Scientist: The target is nitrate reductase from Shewanella: MAIDQLQQGQAKRLSLLWLWLQQDETRLAALMVCQKVMQQQGITDWLISAGFIRNLIWDNLHSMTSQPLNDIDVIYWRDNNPSSAEDQAIEALLVKQIALPWSVKNQARMHLRNGDMPYISCADAMSFWPEKQTAIGVKLASIDDLTSAEFQLQVTSVFGLSCLFDLSLSPNPKRDKAIFNHRVSQKGWLIHYSKLLVTE

The starting nanobody, numbered sequentially along its chain, is: EVQLVESGGGLVQPGGSLRLSCAASDYILSRYTIGWYRQAPGKGREFVAAIFRIGFKNYADSVKGRFTISRDNSKNTVYLQMNSLRAEDTAVYYCAAIRFGLRILVYWGQGTQVTVSS

Here is the predicted structure of the unmutated complex.
């Protein structure tokens, strides 16, 4: 496969994702609020992740209306005194801007809970998440002018976008498959999203 | 086809206040993100404030704490309350109705002049 064909396929998937995000005012507002708060806090390594993106893609590929978000998984990485109190303070700032179900976690402190070596970034932390399709995050580059070319989506997809767009559901080999199996069952993904196929 | 009408501009001294209004006769403003932009002589257009349908408000750093955007759905009107005005706030202020999608489409009003001068 030629490099140009791979780049064109990824560019098309990115364009679709950005289109779907722009059509979802709640998700777009969440991204703007996060960009503003994270900039004010001096945090540059952050993403809104997991079901925020995964479910958006799956909803659109199933021709479903957007589901209400149960939580908005905001992750960041800052190696300067990580604490749950810091996460809760950032959650409070986000809620003050807009009352959404924010969940904020500094990835610099999550390795102990997960039994891992310390993570060095949000992308590094996501590379250990139990499903390949959950290991995706987004942020906005700028919110200074909604009409400018700089108002663009930045995407971090640890396992690439193809596993989301081909409607597969895959365990991460870095994790015990039993965790994947439990999460698939508990989340009810195969019932709600009938086009998903579990793959290896 | 969308017509937005701004009003409330004028001449004011530094430290003064003005309230700008943005209204439409042909559609329901509460169904759109509404923004205020401004353009000073010899400068490009600059973002001032926006209010989203779900109530999120965003302000440029230069106006935060001095300007307040609000929406009155019963009057189909969006307001920009401008307090503690400064000479650098002098500009033509535009209301914009913003539709997100494959391309961001913006429907502009005609503009209203704000002049802050001692």

Colleague: Nothing here is measured in a lab; structures and outcomes alike are computed predictions.

Scientist: Summarise what F52R does to binding.

Colleague: Predicted binding falls sharply. The binder's Phe52, in CDR2, rests against the target's Glu25, Met32 and Leu146. Arginine yields no reliable pose, perhaps because its charge suits that largely greasy patch poorly.

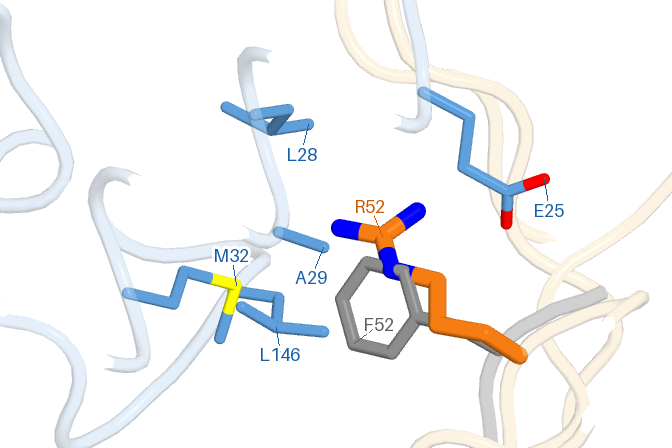
F52R overlaid on the earlier pose near target Glu25, Met32 and Leu146, with the old side chain gray, the new orange and target residues blue. Only one of the repeated predictions is pictured each time, with dashes for its possible hydrogen bonds; the text counts only contacts that most of the models share.

Scientist: Does F56I compromise recognition?

Colleague: Yes, in the prediction. Phe56 in CDR2 covers the target's helical Met32 and Val33. Isoleucine leaves the pose uncertain, suggesting that hydrophobicity alone is insufficient here.

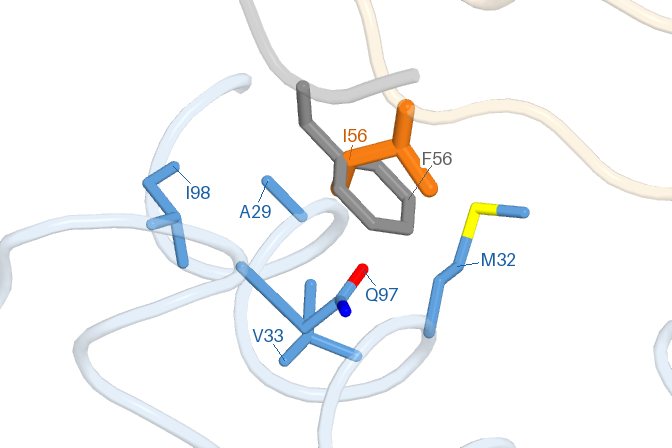
F56I beside target Met32 and Val33.

Scientist: What is your best estimate for I54S?

Colleague: It weakens binding, by this estimate. Ile54 in CDR2 nestles against the target's Ala29 and Ile98. Small, polar serine probably loses that packing, and no dependable pose emerges.

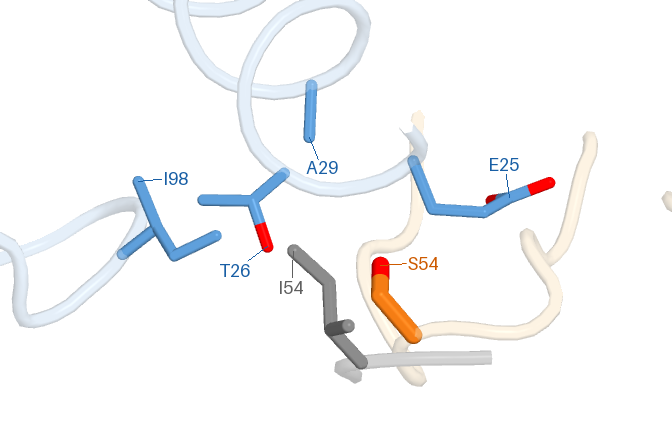
I54S beside target Ala29 and Ile98.

Scientist: Does binding get worse or better with Y59F?

Colleague: Most likely neither. Tyr59 in CDR2 has no stable contact, and phenylalanine only grazes the target's Lys36, so the hydroxyl seems dispensable.

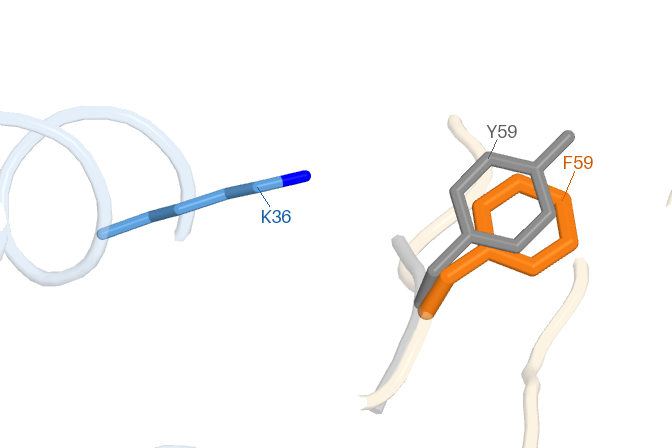
Y59F near target Lys36.

Scientist: Imagine the baseline with only F52Y. How does affinity compare?

Colleague: Predicted affinity is comparable. Tyrosine keeps the ring against the target's Met32 and Leu146 but loses Glu25, while the binder's Phe100 picks up Met32. The original nanobody remains the baseline.

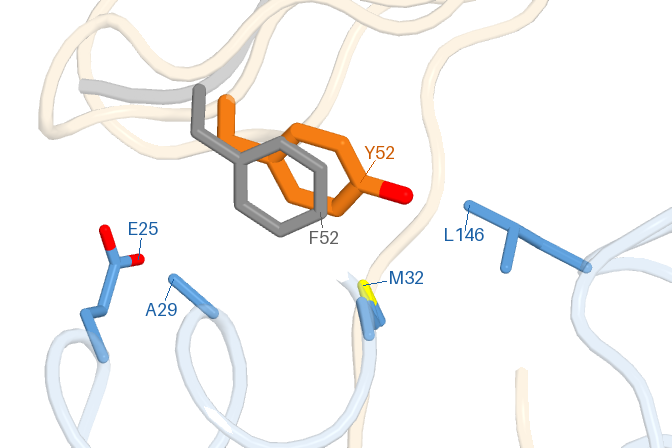
F52Y beside target Glu25, Met32 and Leu146.

Scientist: Sum up the effect of F52S.

Colleague: Predicted binding is greatly reduced, with no convincing pose. Serine presumably leaves a gap where the ring meets the target's Met32 and Leu146.

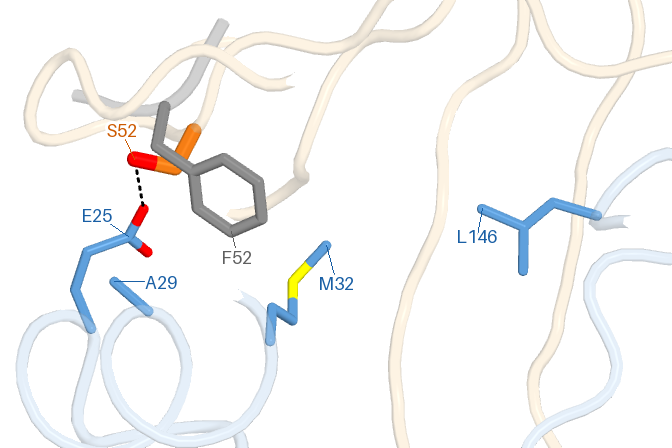
F52S beside target Met32 and Leu146.

Scientist: Does K57R compromise recognition?

Colleague: No, modelled recognition is essentially unaffected. This CDR2 replacement keeps the positive charge, and neither side chain holds a lasting contact with the target.

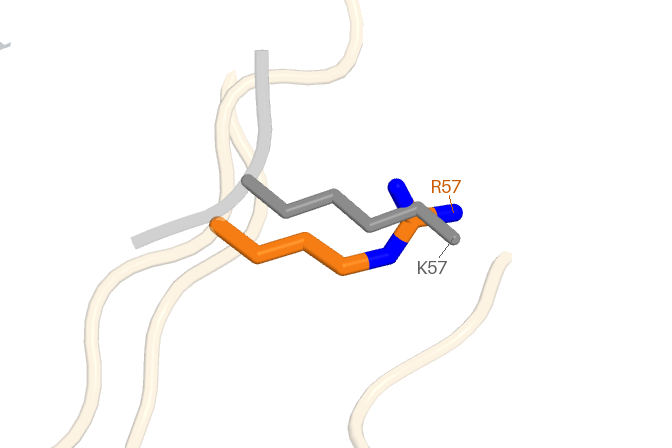
K57R, with no target residue close enough to draw.

Scientist: Would you estimate that F52Q strengthens, weakens or preserves binding?

Colleague: It weakens it greatly, by this estimate, and the pose is unreliable. Glutamine is longer than serine, but likely too polar and flexible to stand in for a ring on the target's Met32 and Leu146.

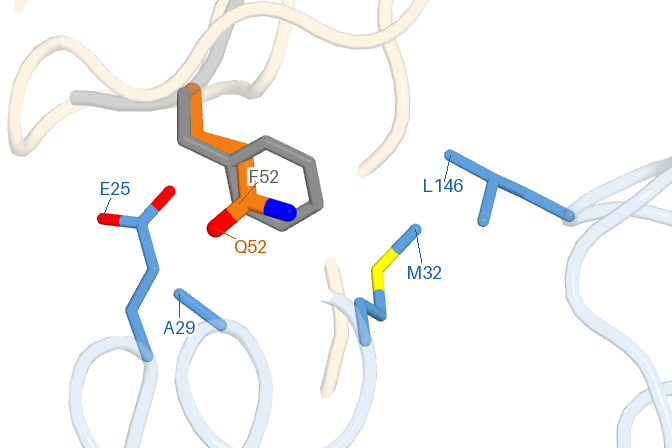
F52Q overlaid on the earlier pose near target Met32 and Leu146.

Scientist: Is binding worse or better with I54N?

Colleague: Much worse, most likely, with no trustworthy pose. Asparagine is near isoleucine in size, so together with serine it suggests that polarity is unwelcome beside the target's Ala29 and Ile98.

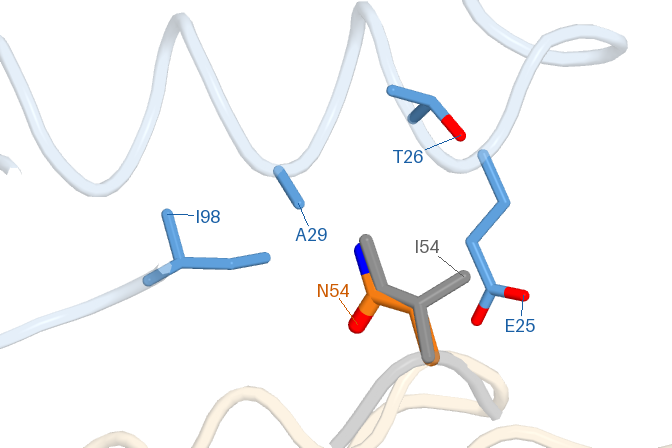
I54N overlaid on the earlier pose near target Ala29 and Ile98.

Scientist: Suppose only G101R differs from the baseline. What happens to affinity?

Colleague: It is predicted to stay roughly unchanged. Gly101 in CDR3 hydrogen-bonds through its backbone to the target's Gln22. Arginine loses that bond and merely brushes Leu19 and Gln23, while the binder's Phe47 gains contact with target Asp145. These shifts may offset each other.

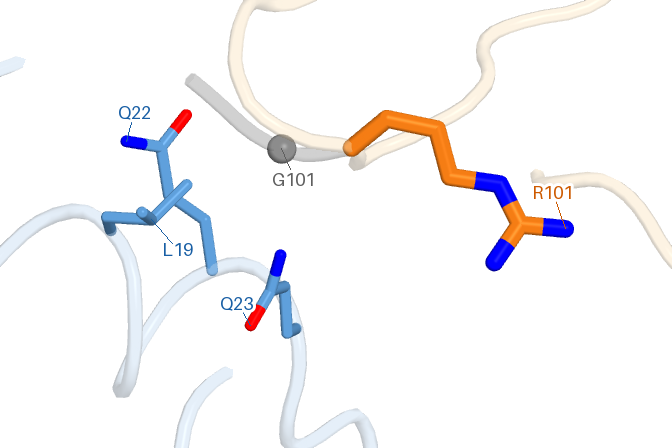
G101R near target Leu19, Gln22 and Gln23.

Scientist: Summarise the consequence of I104L.

Colleague: Predicted binding is about the same. This CDR3 replacement trades contact with the target's Phe151 for Thr147, so either aliphatic shape seems acceptable. The baseline is still the starting sequence.

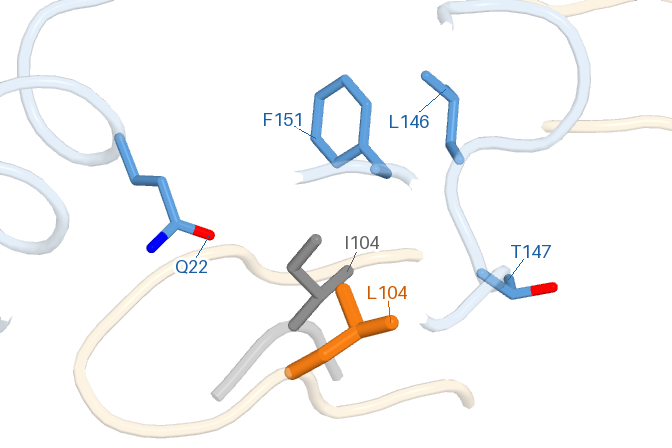
I104L near target Thr147 and Phe151.

Scientist: Does N58W compromise recognition?

Colleague: No, predicted recognition improves greatly. Asn58 in CDR2 hardly reaches the target's Lys36 and Ile143, whereas tryptophan lies across Met32, Val33 and Lys36. Its broad ring plausibly buries more of that helix.

Neighbours shift too. The binder's Asp61 forms a salt bridge with target Lys36, Phe47 reaches Leu146, Phe56 exchanges Met32 for target Ile98, and Ile54 loses Ala29. This variant becomes the baseline.

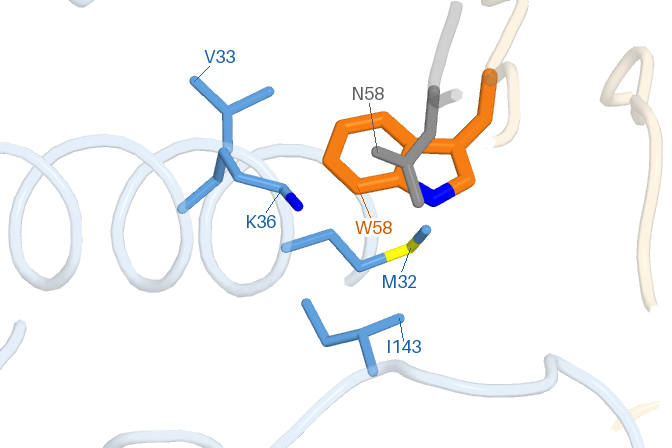
N58W beside target Met32, Val33, Lys36 and Ile143.

Scientist: On that baseline, what is your estimate for F52L?

Colleague: Binding weakens sharply, by this estimate. Phe52 here contacts the target's Glu25 and Met32, and leucine gives no settled pose despite being hydrophobic. Since only tyrosine is tolerated among the replacements tried, I infer that this position needs a flat aromatic ring.

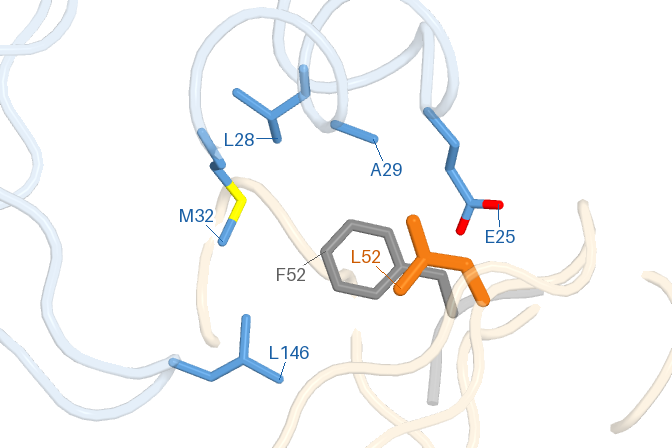
F52L beside target Glu25 and Met32.

Scientist: Does F56Y make binding worse or better?

Colleague: Worse, most likely. Both rings touch the target's Ala29, Val33 and Ile98. Elsewhere, the binder's Phe52 gains Leu146 and Trp58 gains Ile143, while Ile104 loses Thr147. These contacts don't readily explain the decline, though a hydroxyl may be awkward in nonpolar surroundings. Phe56 stays.

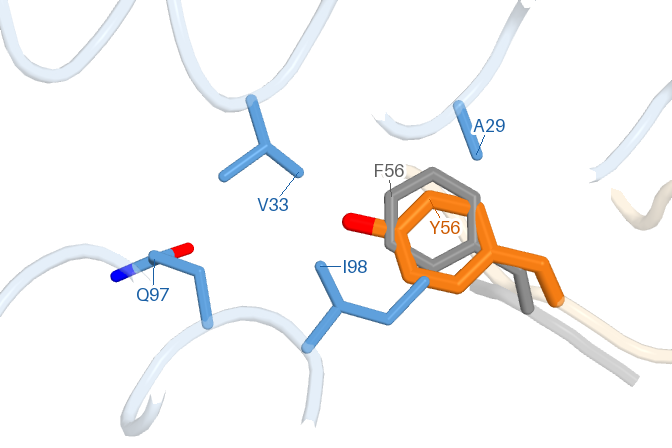
F56Y beside target Ala29, Val33 and Ile98.

Scientist: Picture the baseline with just T33I. How does affinity compare?

Colleague: Predicted affinity is higher. Thr33 in CDR1 hydrogen-bonds to the target's Glu25, while isoleucine only skims Glu25 and Leu146. In the binder's framework, Tyr37 gains target Asp145 and Phe47 loses Leu146. The contacts offer no clear reason for the gain, but that hydrogen bond is evidently expendable. T33I joins N58W in the baseline.

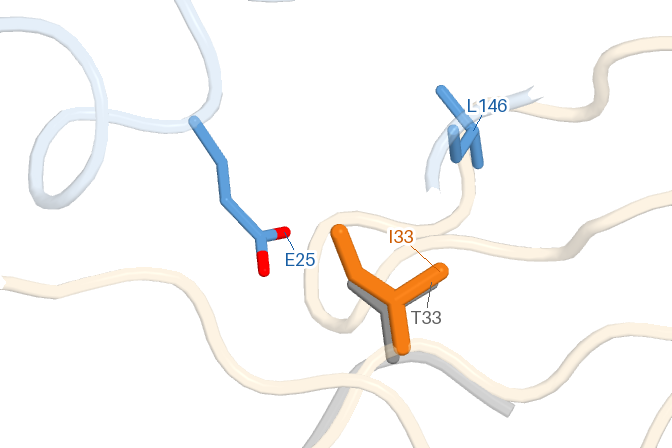
T33I near target Glu25 and Leu146.

Scientist: Summarise what F100R does.

Colleague: Predicted binding is enhanced. Phe100 in CDR3 sits against the target's Gln22, Leu28, Leu146 and Phe151. Arginine still packs against Gln22 and Phe151, and adds hydrogen bonds to Gln22 and the backbone of Leu146, Ser148 and Phe151. The binder's Leu102 also gains target Leu19. Arginine's guanidinium group probably satisfies loop carbonyls that a phenyl ring cannot. This replacement is kept.

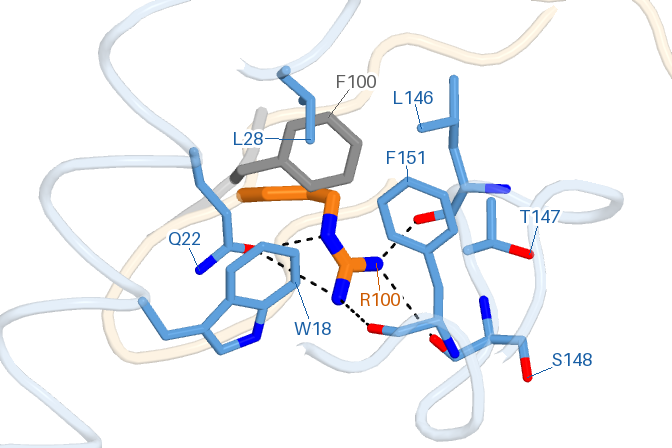
F100R beside target Gln22, Leu146, Ser148 and Phe151.

Scientist: Which design is best overall?

Colleague: The one carrying T33I/N58W/F100R, which is predicted to bind far better than the start and has a confidently modelled interface: EVQLVESGGGLVQPGGSLRLSCAASDYILSRYIIGWYRQAPGKGREFVAAIFRIGFKWYADSVKGRFTISRDNSKNTVYLQMNSLRAEDTAVYYCAAIRRGLRILVYWGQGTQVTVSS

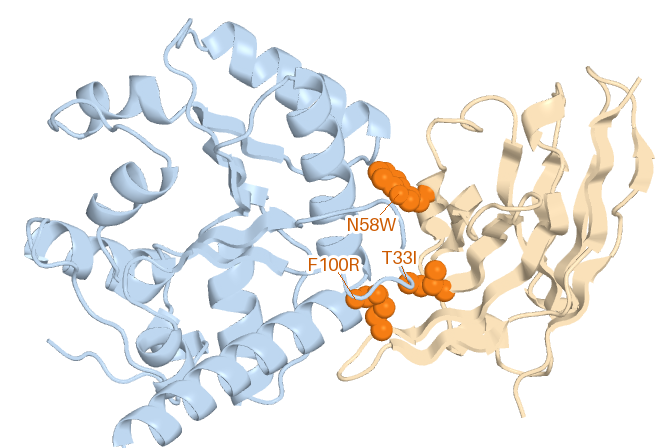
The final complex, with the target pale blue, the binder pale orange and the changed side chains as orange spheres.

Scientist: What does this target want from a binder?

Colleague: The predictions favor a hydrophobic CDR2 against the target's helical surface from Glu25 to Lys36. That means phenylalanine or tyrosine at binder position 52, phenylalanine at 56 and tryptophan at 58. They also favor isoleucine at 54, which finally rests on target Glu25 and Thr26, and at 33 in CDR1.

Polar contacts surround that core. The binder's Arg53 and Asp61 pair with target Glu25 and Lys36, respectively, though neither is varied here. Arginine is favored at binder position 100, where it bonds to target Gln22 and the loop backbone between Leu146 and Phe151.

The conservative replacements at binder positions 57, 59 and 104 make little predicted difference, as does arginine at 101. The predictions argue against losing the ring at 52, putting small polar residues at 54, or using isoleucine or tyrosine at 56.